Engineer: What surface of the target does the binder cover? The target is a phage gp6-like head-tail connector protein from Peptoanaerobacter stomatis, possibly one domain of it, and the binder is a 74-residue minibinder.

Target sequence: MFKVDYSYYKNEYGGKLSEGEFRPLCISACSLVDMYTFNRIKSDNVIDEVKNAVCELVDFINARTDEKIISSEKIGQGSVTYDTKYEKSLDNSAYDIVRKHLIHTGLMYRGK
Starting binder sequence: DDEIIKEFYKSLKDILKEASKNDKKLKKQAQIPMENLRLMARAAKRQGMPPDELKESFKSFEQQIQDLEKKAKQ

Predicted complex (target, then binder):
Amino acid sequence: MFKVDYSYYKNEYGGKLSEGEFRPLCISACSLVDMYTFNRIKSDNVIDEVKNAVCELVDFINARTDEKIISSEKIGQGSVTYDTKYEKSLDNSAYDIVRKHLIHTGLMYRGK
Amino acid sequence: DDEIIKEFYKSLKDILKEASKNDKKLKKQAQIPMENLRLMARAAKRQGMPPDELKESFKSFEQQIQDLEKKAKQ
Repeated sequence: MFKVDYSYYKNEYGGKLSEGEFRPLCISACSLVDMYTFNRIKSDNVIDEVKNAVCELVDFINARTDEKIISSEKIGQGSVTYDTKYEKSLDNSAYDIVRKHLIHTGLMYRGK
Repeated sequence: DDEIIKEFYKSLKDILKEASKNDKKLKKQAQIPMENLRLMARAAKRQGMPPDELKESFKSFEQQIQDLEKKAKQ
């Protein structure tokens, strides 16, 4: 699996998370990008578009994680009906982030 | 296929239940892979991943879950 350095996230992308917060999220984001690009990304050729996709996914996953924690604390009194439309929106948003950065790179093309 | 993903969901859900009792740091540490698992499961379905690629993609989850289980029991 390819990697994206914290120095790129902080200094080139302009991300705000600490290294400790970034590290587990980056593993998650790289896994998602690998799935959407059919494992085409090689560790010796990680282009900036890939790095930017990963960095945006890191921030996206972190925000959704915090939102889920806050919701679970507020919903603890009994509302279990979480909006399934929101869950589909979350899935679509992650895909849209990857597509936004990578659609023109050839990495997402299925027909191989 | 879906069975390995369901087992990961069950393990993370049990860890979150334990963490919600007394450890907010562990709660966030377990919620991150929970959200990632949801996103990866949907990506795998969208991409039509074969079983051996699916196992490889989720290999790191098994280790993460084991580490979190140890922390939850401390």

Analyst: A mostly helical one. Target residues L25, L32, M35 and I61 give it a greasy middle, S28 and T65 add small polar spots, and D66, K68 and E73 supply charge. Loop residues D91, N92 and R110 lie at the edge. The binder meets it mainly with its second helix, from K27 to Q47. Every structure and every outcome we discuss is computed; nothing has been measured.

Engineer: The starting design is the reference, then. First variant: M34L + M40Q, both in helix 2. M34 has no steady target contact, while M40 packs on S31, L32 and M35 of the target. What happens?

Analyst: It is predicted to bind worse, so the reference stays. Q40 gains a hydrogen bond to S31 and still packs on L32 and M35, but the binder's Q47 loses its backbone hydrogen bond to R110. A polar amide probably suits L32 and M35 less well than methionine does, though M34L is not tested separately.

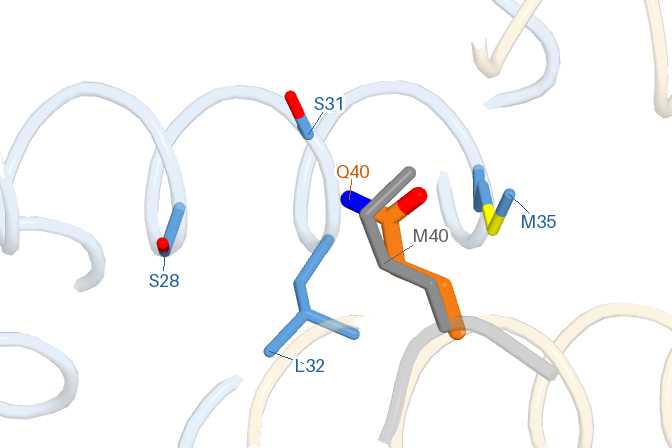
The M40Q mutation beside target residues S28, S31, L32 and M35, with the old side chain in gray, the new one in orange and the target in blue. The close-ups each come from a single predicted structure, whose polar contacts are dashed; the discussion ignores those that don't recur across predictions.

Engineer: Next, E35I + R46Q + E56R on the same reference. E35 forms a salt bridge with K68. R46 hydrogen-bonds to N92, packs on Y95 and makes a backbone hydrogen bond to R110. E56, in helix 3, has no steady contact.

Analyst: A predicted loss; the reference is unchanged. I35 packs on R64, T65 and L90, Q46 hydrogen-bonds to Y36, and R56 still touches nothing steadily. The likely cost is at position 35, where isoleucine has no negative charge to offer K68.

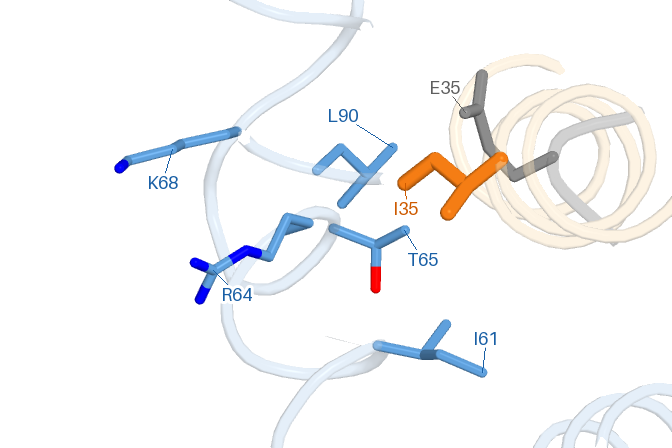
The E35I mutation beside target residues I61, R64, T65, K68 and L90.

Engineer: Now K28L + R38Y. K28 pairs with D66, hydrogen-bonds to N62 and packs on T65 and I69. R38 sits close to K68, a like charge.

Analyst: This is a much poorer predicted binder, and the reference holds. The model finds no placement it trusts, so there are no new contacts to read. One plausible reason is that leucine removes the positive charge facing D66.

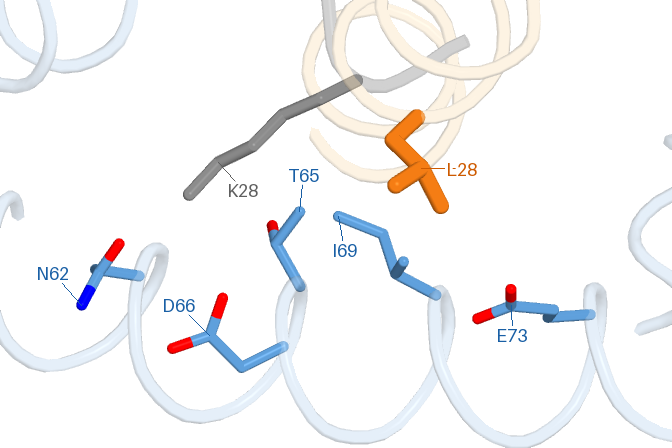
The K28L mutation beside target residues N62, T65, D66, I69 and E73.

Engineer: Consider P33L + N36E + L39I. P33 makes no steady contact, N36 hydrogen-bonds to S28 and packs on it, and L39 packs on L32, I61 and D91.

Analyst: A predicted gain, so this variant becomes the reference. E36 keeps the hydrogen bond to S28 and also packs on I61. I39 keeps only L32, and L33 still makes no steady contact. Elsewhere, Q47 and F58 of the binder now pack on M35, while K28 loses its hydrogen bond to N62. The extra reach of E36 may help, but the three mutations cannot be separated.

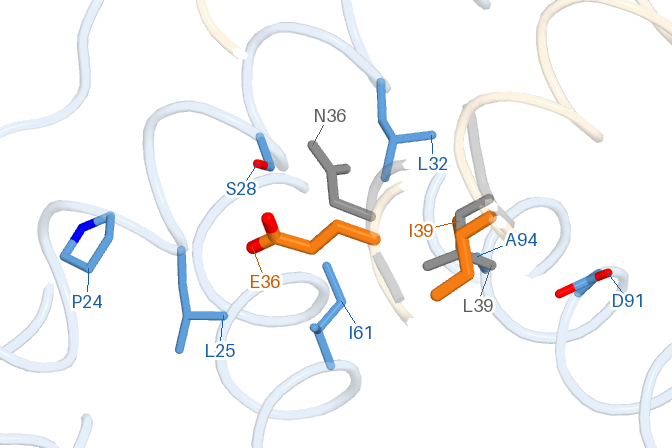
The N36E and L39I mutations beside target residues P24, L25, S28, L32, I61, D91 and A94.

Engineer: On that new reference, try S57K + F58L + Q64F, all in helix 3. S57 lies only lightly against S31 and M35, F58 packs on M35, and Q64 grazes P24, I27 and S28.

Analyst: It is computed to be unfavorable, and the reference stays. K57 gains a salt bridge with D34, a hydrogen bond to N39 and packing on M35, and F64 packs on P24 and I27. L58 loses the target altogether. The new contacts don't explain the loss; the missing aromatic contact with M35 is one candidate.

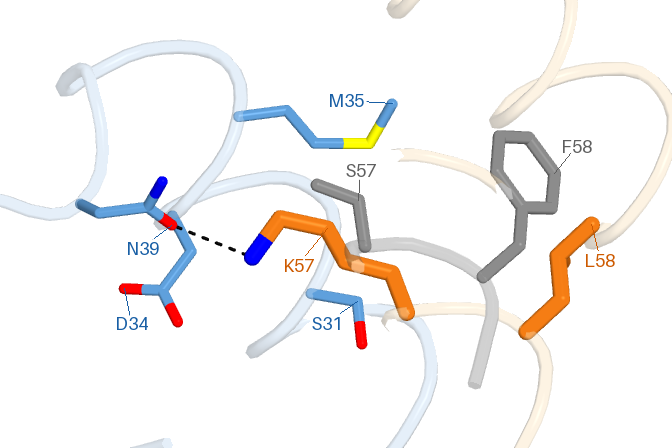
The S57K and F58L mutations beside target residues S31, D34, M35 and N39.

Engineer: What about R46W + Q47F + S60Y? R46 packs on Y36 and Y95 and hydrogen-bonds to N92. Q47 packs on M35 and Y36 and hydrogen-bonds to the backbone of M35. S60 has slight contact with M1 and I27.

Analyst: It is predicted to bind far worse, leaving the reference in place. The complex can't be placed with confidence. Phenylalanine's side chain cannot make the hydrogen bond that Q47 makes, which may contribute.

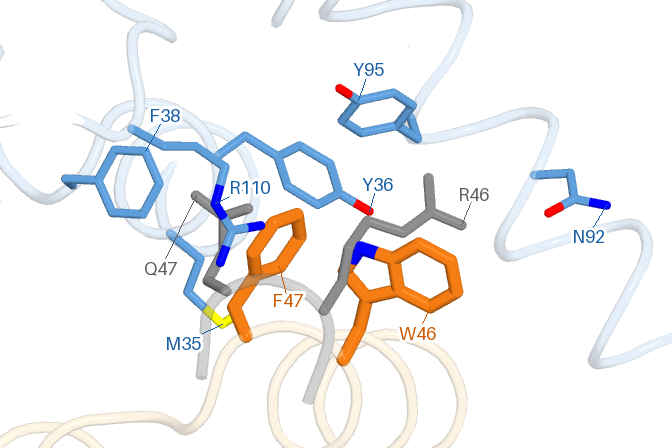
The R46W and Q47F mutations beside target residues M35, Y36, F38, N92, Y95 and R110.

Engineer: Then K28F + E35A + E36I. K28 holds a salt bridge with D66 and E35 one with K68, while E36 hydrogen-bonds to S28 and packs on S28 and I61.

Analyst: A large predicted loss; the reference is kept. The binder shifts on the target. F28 packs on I69 and V80, A35 only brushes Y82, and I36 packs on S28, L32 and I61. Greasy contact seems not to make up for the lost charges, both salt bridges among them.

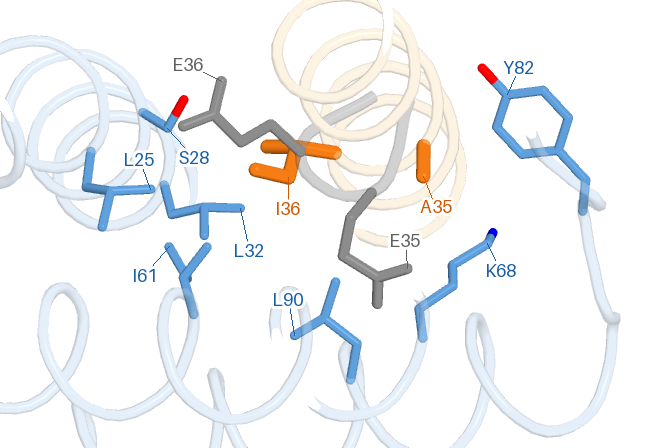
The E35A and E36I mutations beside target residues L25, S28, L32, I61, K68, Y82 and L90.

Engineer: And E36I + M40F + A43L? E36 has the contacts just described, M40 packs on S28 and M35, and A43 packs on M35 and Y36.

Analyst: Again computed to be strongly unfavorable, with no change of reference. The binder shifts, I36 packs on S28 and L32, F40 keeps only M35, and L43 touches the same residues as A43 did. R46 loses its hydrogen bond to N92. Isoleucine cannot hydrogen-bond to S28 through its side chain, a probable part of the cost.

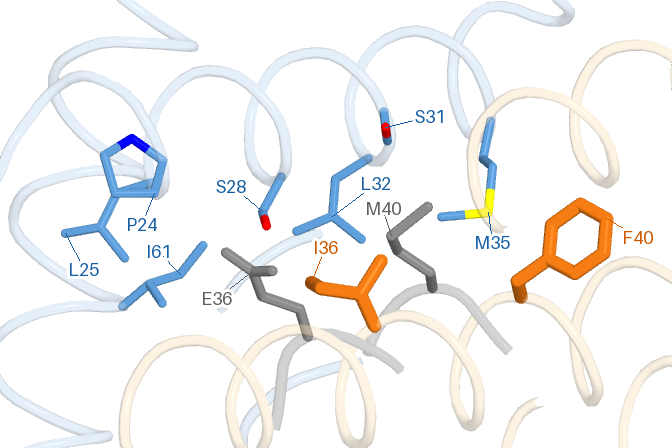
The E36I and M40F mutations beside target residues P24, L25, S28, S31, L32, M35 and I61.

Engineer: Here is K28H + E35D. K28 pairs with D66, and E35 pairs with K68 and packs on it.

Analyst: There is no real predicted change, so the reference remains. H28 only skims T65 and D66, and D35 trades K68 for a hydrogen bond to T65. Elsewhere, R46 gains a salt bridge with D91 and I39 packs on L90. These gains may offset the losses.

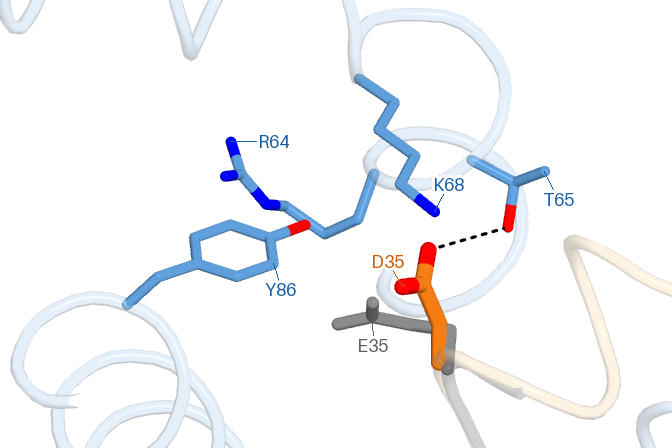
The E35D mutation beside target residues R64, T65, K68 and Y86.

Engineer: Next is E36Q + A44Q. E36 hydrogen-bonds to S28 and packs on S28 and I61; A44 just reaches M35.

Analyst: This is a far poorer predicted binder, and the reference stands. Q36 hydrogen-bonds to the backbone of S28 and packs on L32 instead of I61, while Q44 packs on M35. E35 gives up its salt bridge with K68 for a hydrogen bond to Y86. Such modest contact changes don't account for so large a drop, though glutamine does lack glutamate's charge.

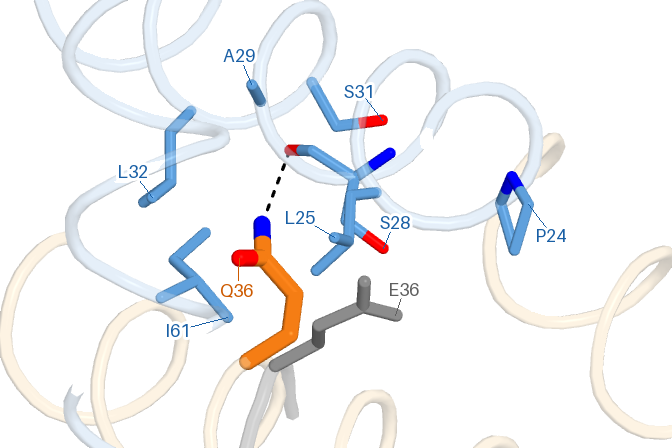
The E36Q mutation beside target residues P24, L25, S28, A29, S31, L32 and I61.

Engineer: Try K28V + R38V + Q64E. K28 pairs with D66. R38 lies near K68 but also forms a salt bridge with E87. Q64 has faint contact with P24, I27 and S28.

Analyst: It is predicted to bind much worse, and the reference doesn't move. No trustworthy placement emerges. The valines remove two positive charges, one facing D66 and the other E87, which is a reasonable suspicion for the loss.

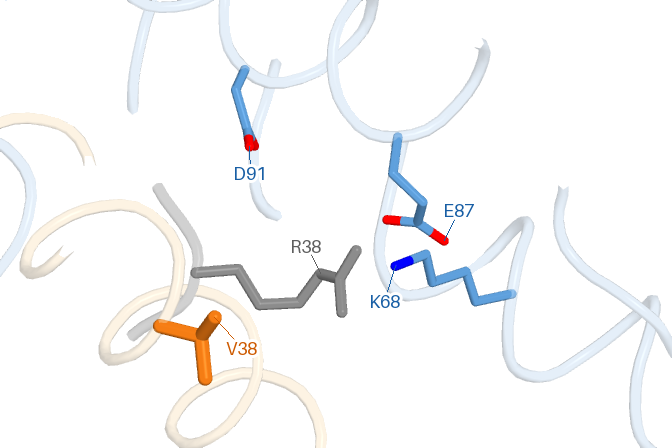
The R38V mutation, with the variant laid onto the earlier design's pose, beside target residues K68, E87 and D91.

Engineer: What does I39R + R46F do? I39 packs on L32, and R46 packs on Y36 and Y95 and hydrogen-bonds to N92.

Analyst: A large predicted loss, so the reference is retained. The model cannot settle on a position for the binder. Arginine's charge is probably a poor match for L32, but R46F may matter too.

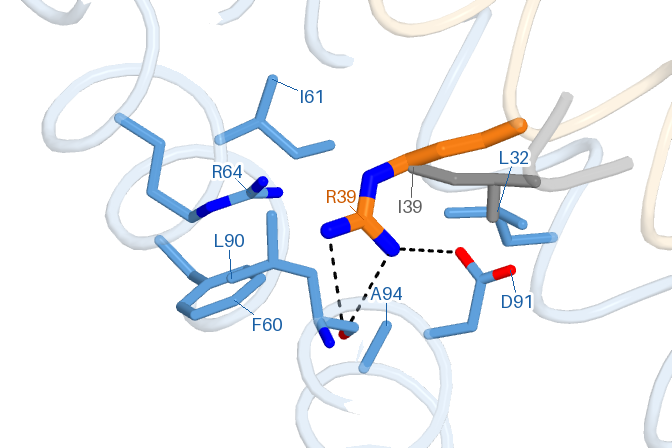
The I39R mutation beside target residues L32, F60, I61, R64, L90, D91 and A94.

Engineer: Now K28R + R46Q, where K28 pairs with D66 and R46 has the contacts just listed.

Analyst: This is a better predicted binder and becomes the reference. R28 keeps the salt bridge with D66, hydrogen-bonds to N62 and packs on T65 and I69. Q46 gives up Y95 but hydrogen-bonds to Y36 and N92. E35 and R38 lose their salt bridges with K68 and E87. Arginine's preserved charge and wider contacts plausibly help; R46Q's share is unknown, as it also appears in an earlier losing variant.

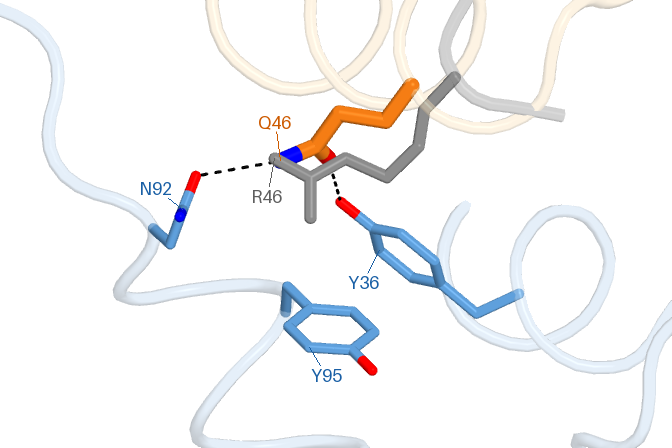
The R46Q mutation beside target residues Y36, N92 and Y95.

Engineer: From there, Q47H + E53H + F61L. Q47 hydrogen-bonds to the backbone of M35 and packs on M35 and Y36, and its own backbone hydrogen-bonds to R110. E53 has no steady contact, and F61 barely meets S28.

Analyst: A predicted loss, with the reference kept. The binder shifts. H47 packs on Y95 and keeps the backbone bond to R110, but loses M35 and Y36. H53 gains F38, L61 touches nothing steadily, and Q46 drops its hydrogen bond to Y36. Losing Q47's contacts with M35 is the likeliest cost.

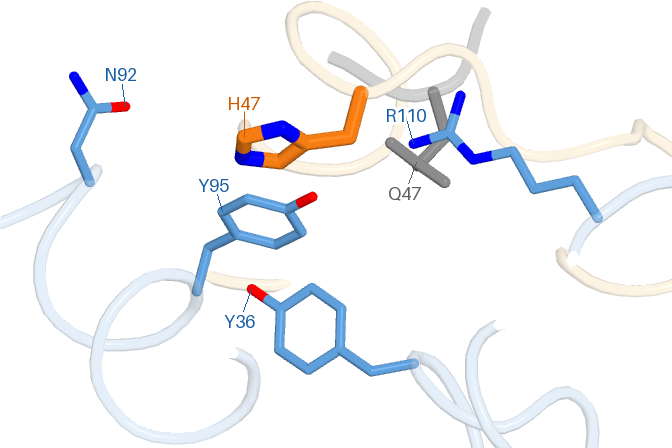
The Q47H mutation, with the old binder laid onto the new pose, beside target residues Y36, N92, Y95 and R110.

Engineer: And K17R + Q47H? K17, in helix 1, makes no steady contact, and Q47 is as before.

Analyst: It is computed to be unfavorable, so the reference stays. H47 again packs on Y95, keeps the backbone bond to R110 and loses M35 and Y36, and the binder shifts. Since position 17 stays off the target, suspicion falls on histidine, without proof.

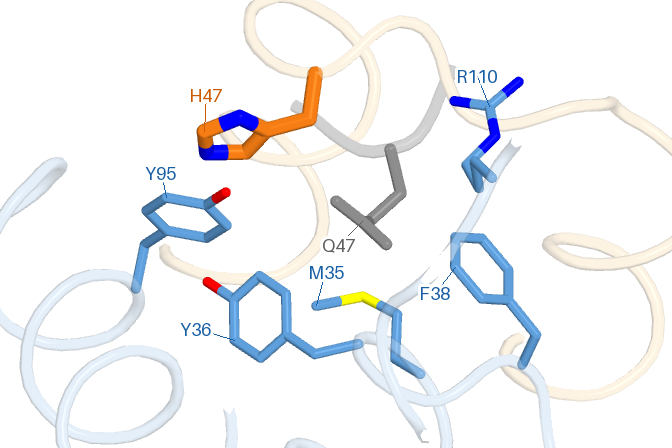
The Q47H mutation beside target residues M35, Y36, F38, Y95 and R110.

Engineer: Then R28N + E36V + A43G. R28 pairs with D66, hydrogen-bonds to N62 and packs on T65 and I69. E36 hydrogen-bonds to S28 and packs on S28 and I61. A43 packs on Y36.

Analyst: It is predicted to bind far worse, and the reference is unchanged. N28 loses steady contact, V36 packs only on S28, G43 scarcely meets Y36, and the binder shifts. Asparagine is shorter than arginine and uncharged, so it cannot replace the salt bridge with D66.

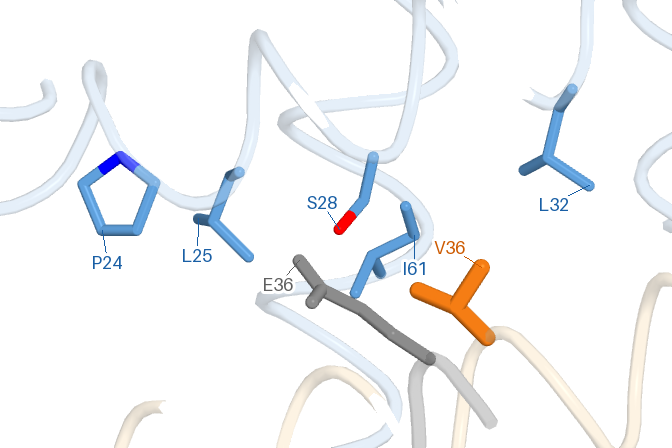
The E36V mutation beside target residues P24, L25, S28, L32 and I61.

Engineer: Which design is best overall?

Analyst: The K28R + R46Q variant, which also carries P33L, N36E and L39I. It is predicted to bind far better than the starting design.

Final binder sequence: DDEIIKEFYKSLKDILKEASKNDKKLKRQAQILMEELRIMARAAKQQGMPPDELKESFKSFEQQIQDLEKKAKQ

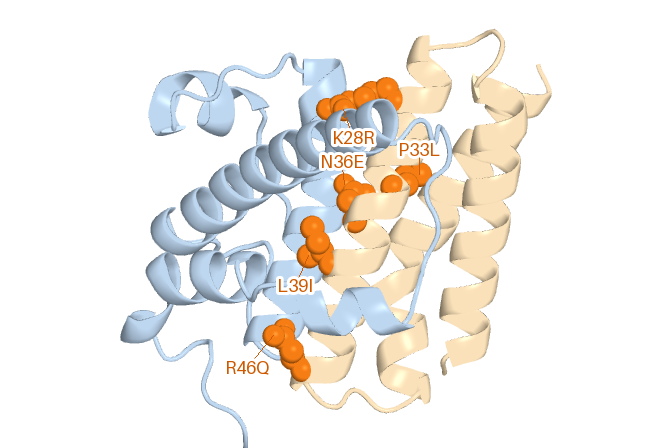
The whole final complex, with the target in pale blue, the binder in pale orange and the side chains that differ from the start as orange spheres.

Engineer: What does this target want from a binder?

Analyst: The predictions favor a second helix that keeps its charged and polar side chains around a small greasy core. Position 28 favors a long positive side chain facing D66: arginine is in the best design, histidine roughly breaks even alongside E35D, and leucine, phenylalanine, valine and asparagine all appear in heavy losers. Position 35 favors a negative charge near R64 and K68. Position 36 favors glutamate against S28 and I61; isoleucine, glutamine and valine all come with large losses.

In the core, position 39 favors isoleucine against L32 and F60, not arginine, and position 40 favors methionine against L32 and M35. Alanine at 43 fits beside Y36, while variants with leucine or glycine there do badly. At the far end, Q46 reaches Y36 and N92, and Q47 holds M35; aromatic replacements at either position appear only in losing variants. F58 is worth keeping against M35.

Above all, avoid trading the helix's charged or polar contacts for greasy ones. Most of these mutations were tried in company, so each preference is a lead to test singly, not a settled rule.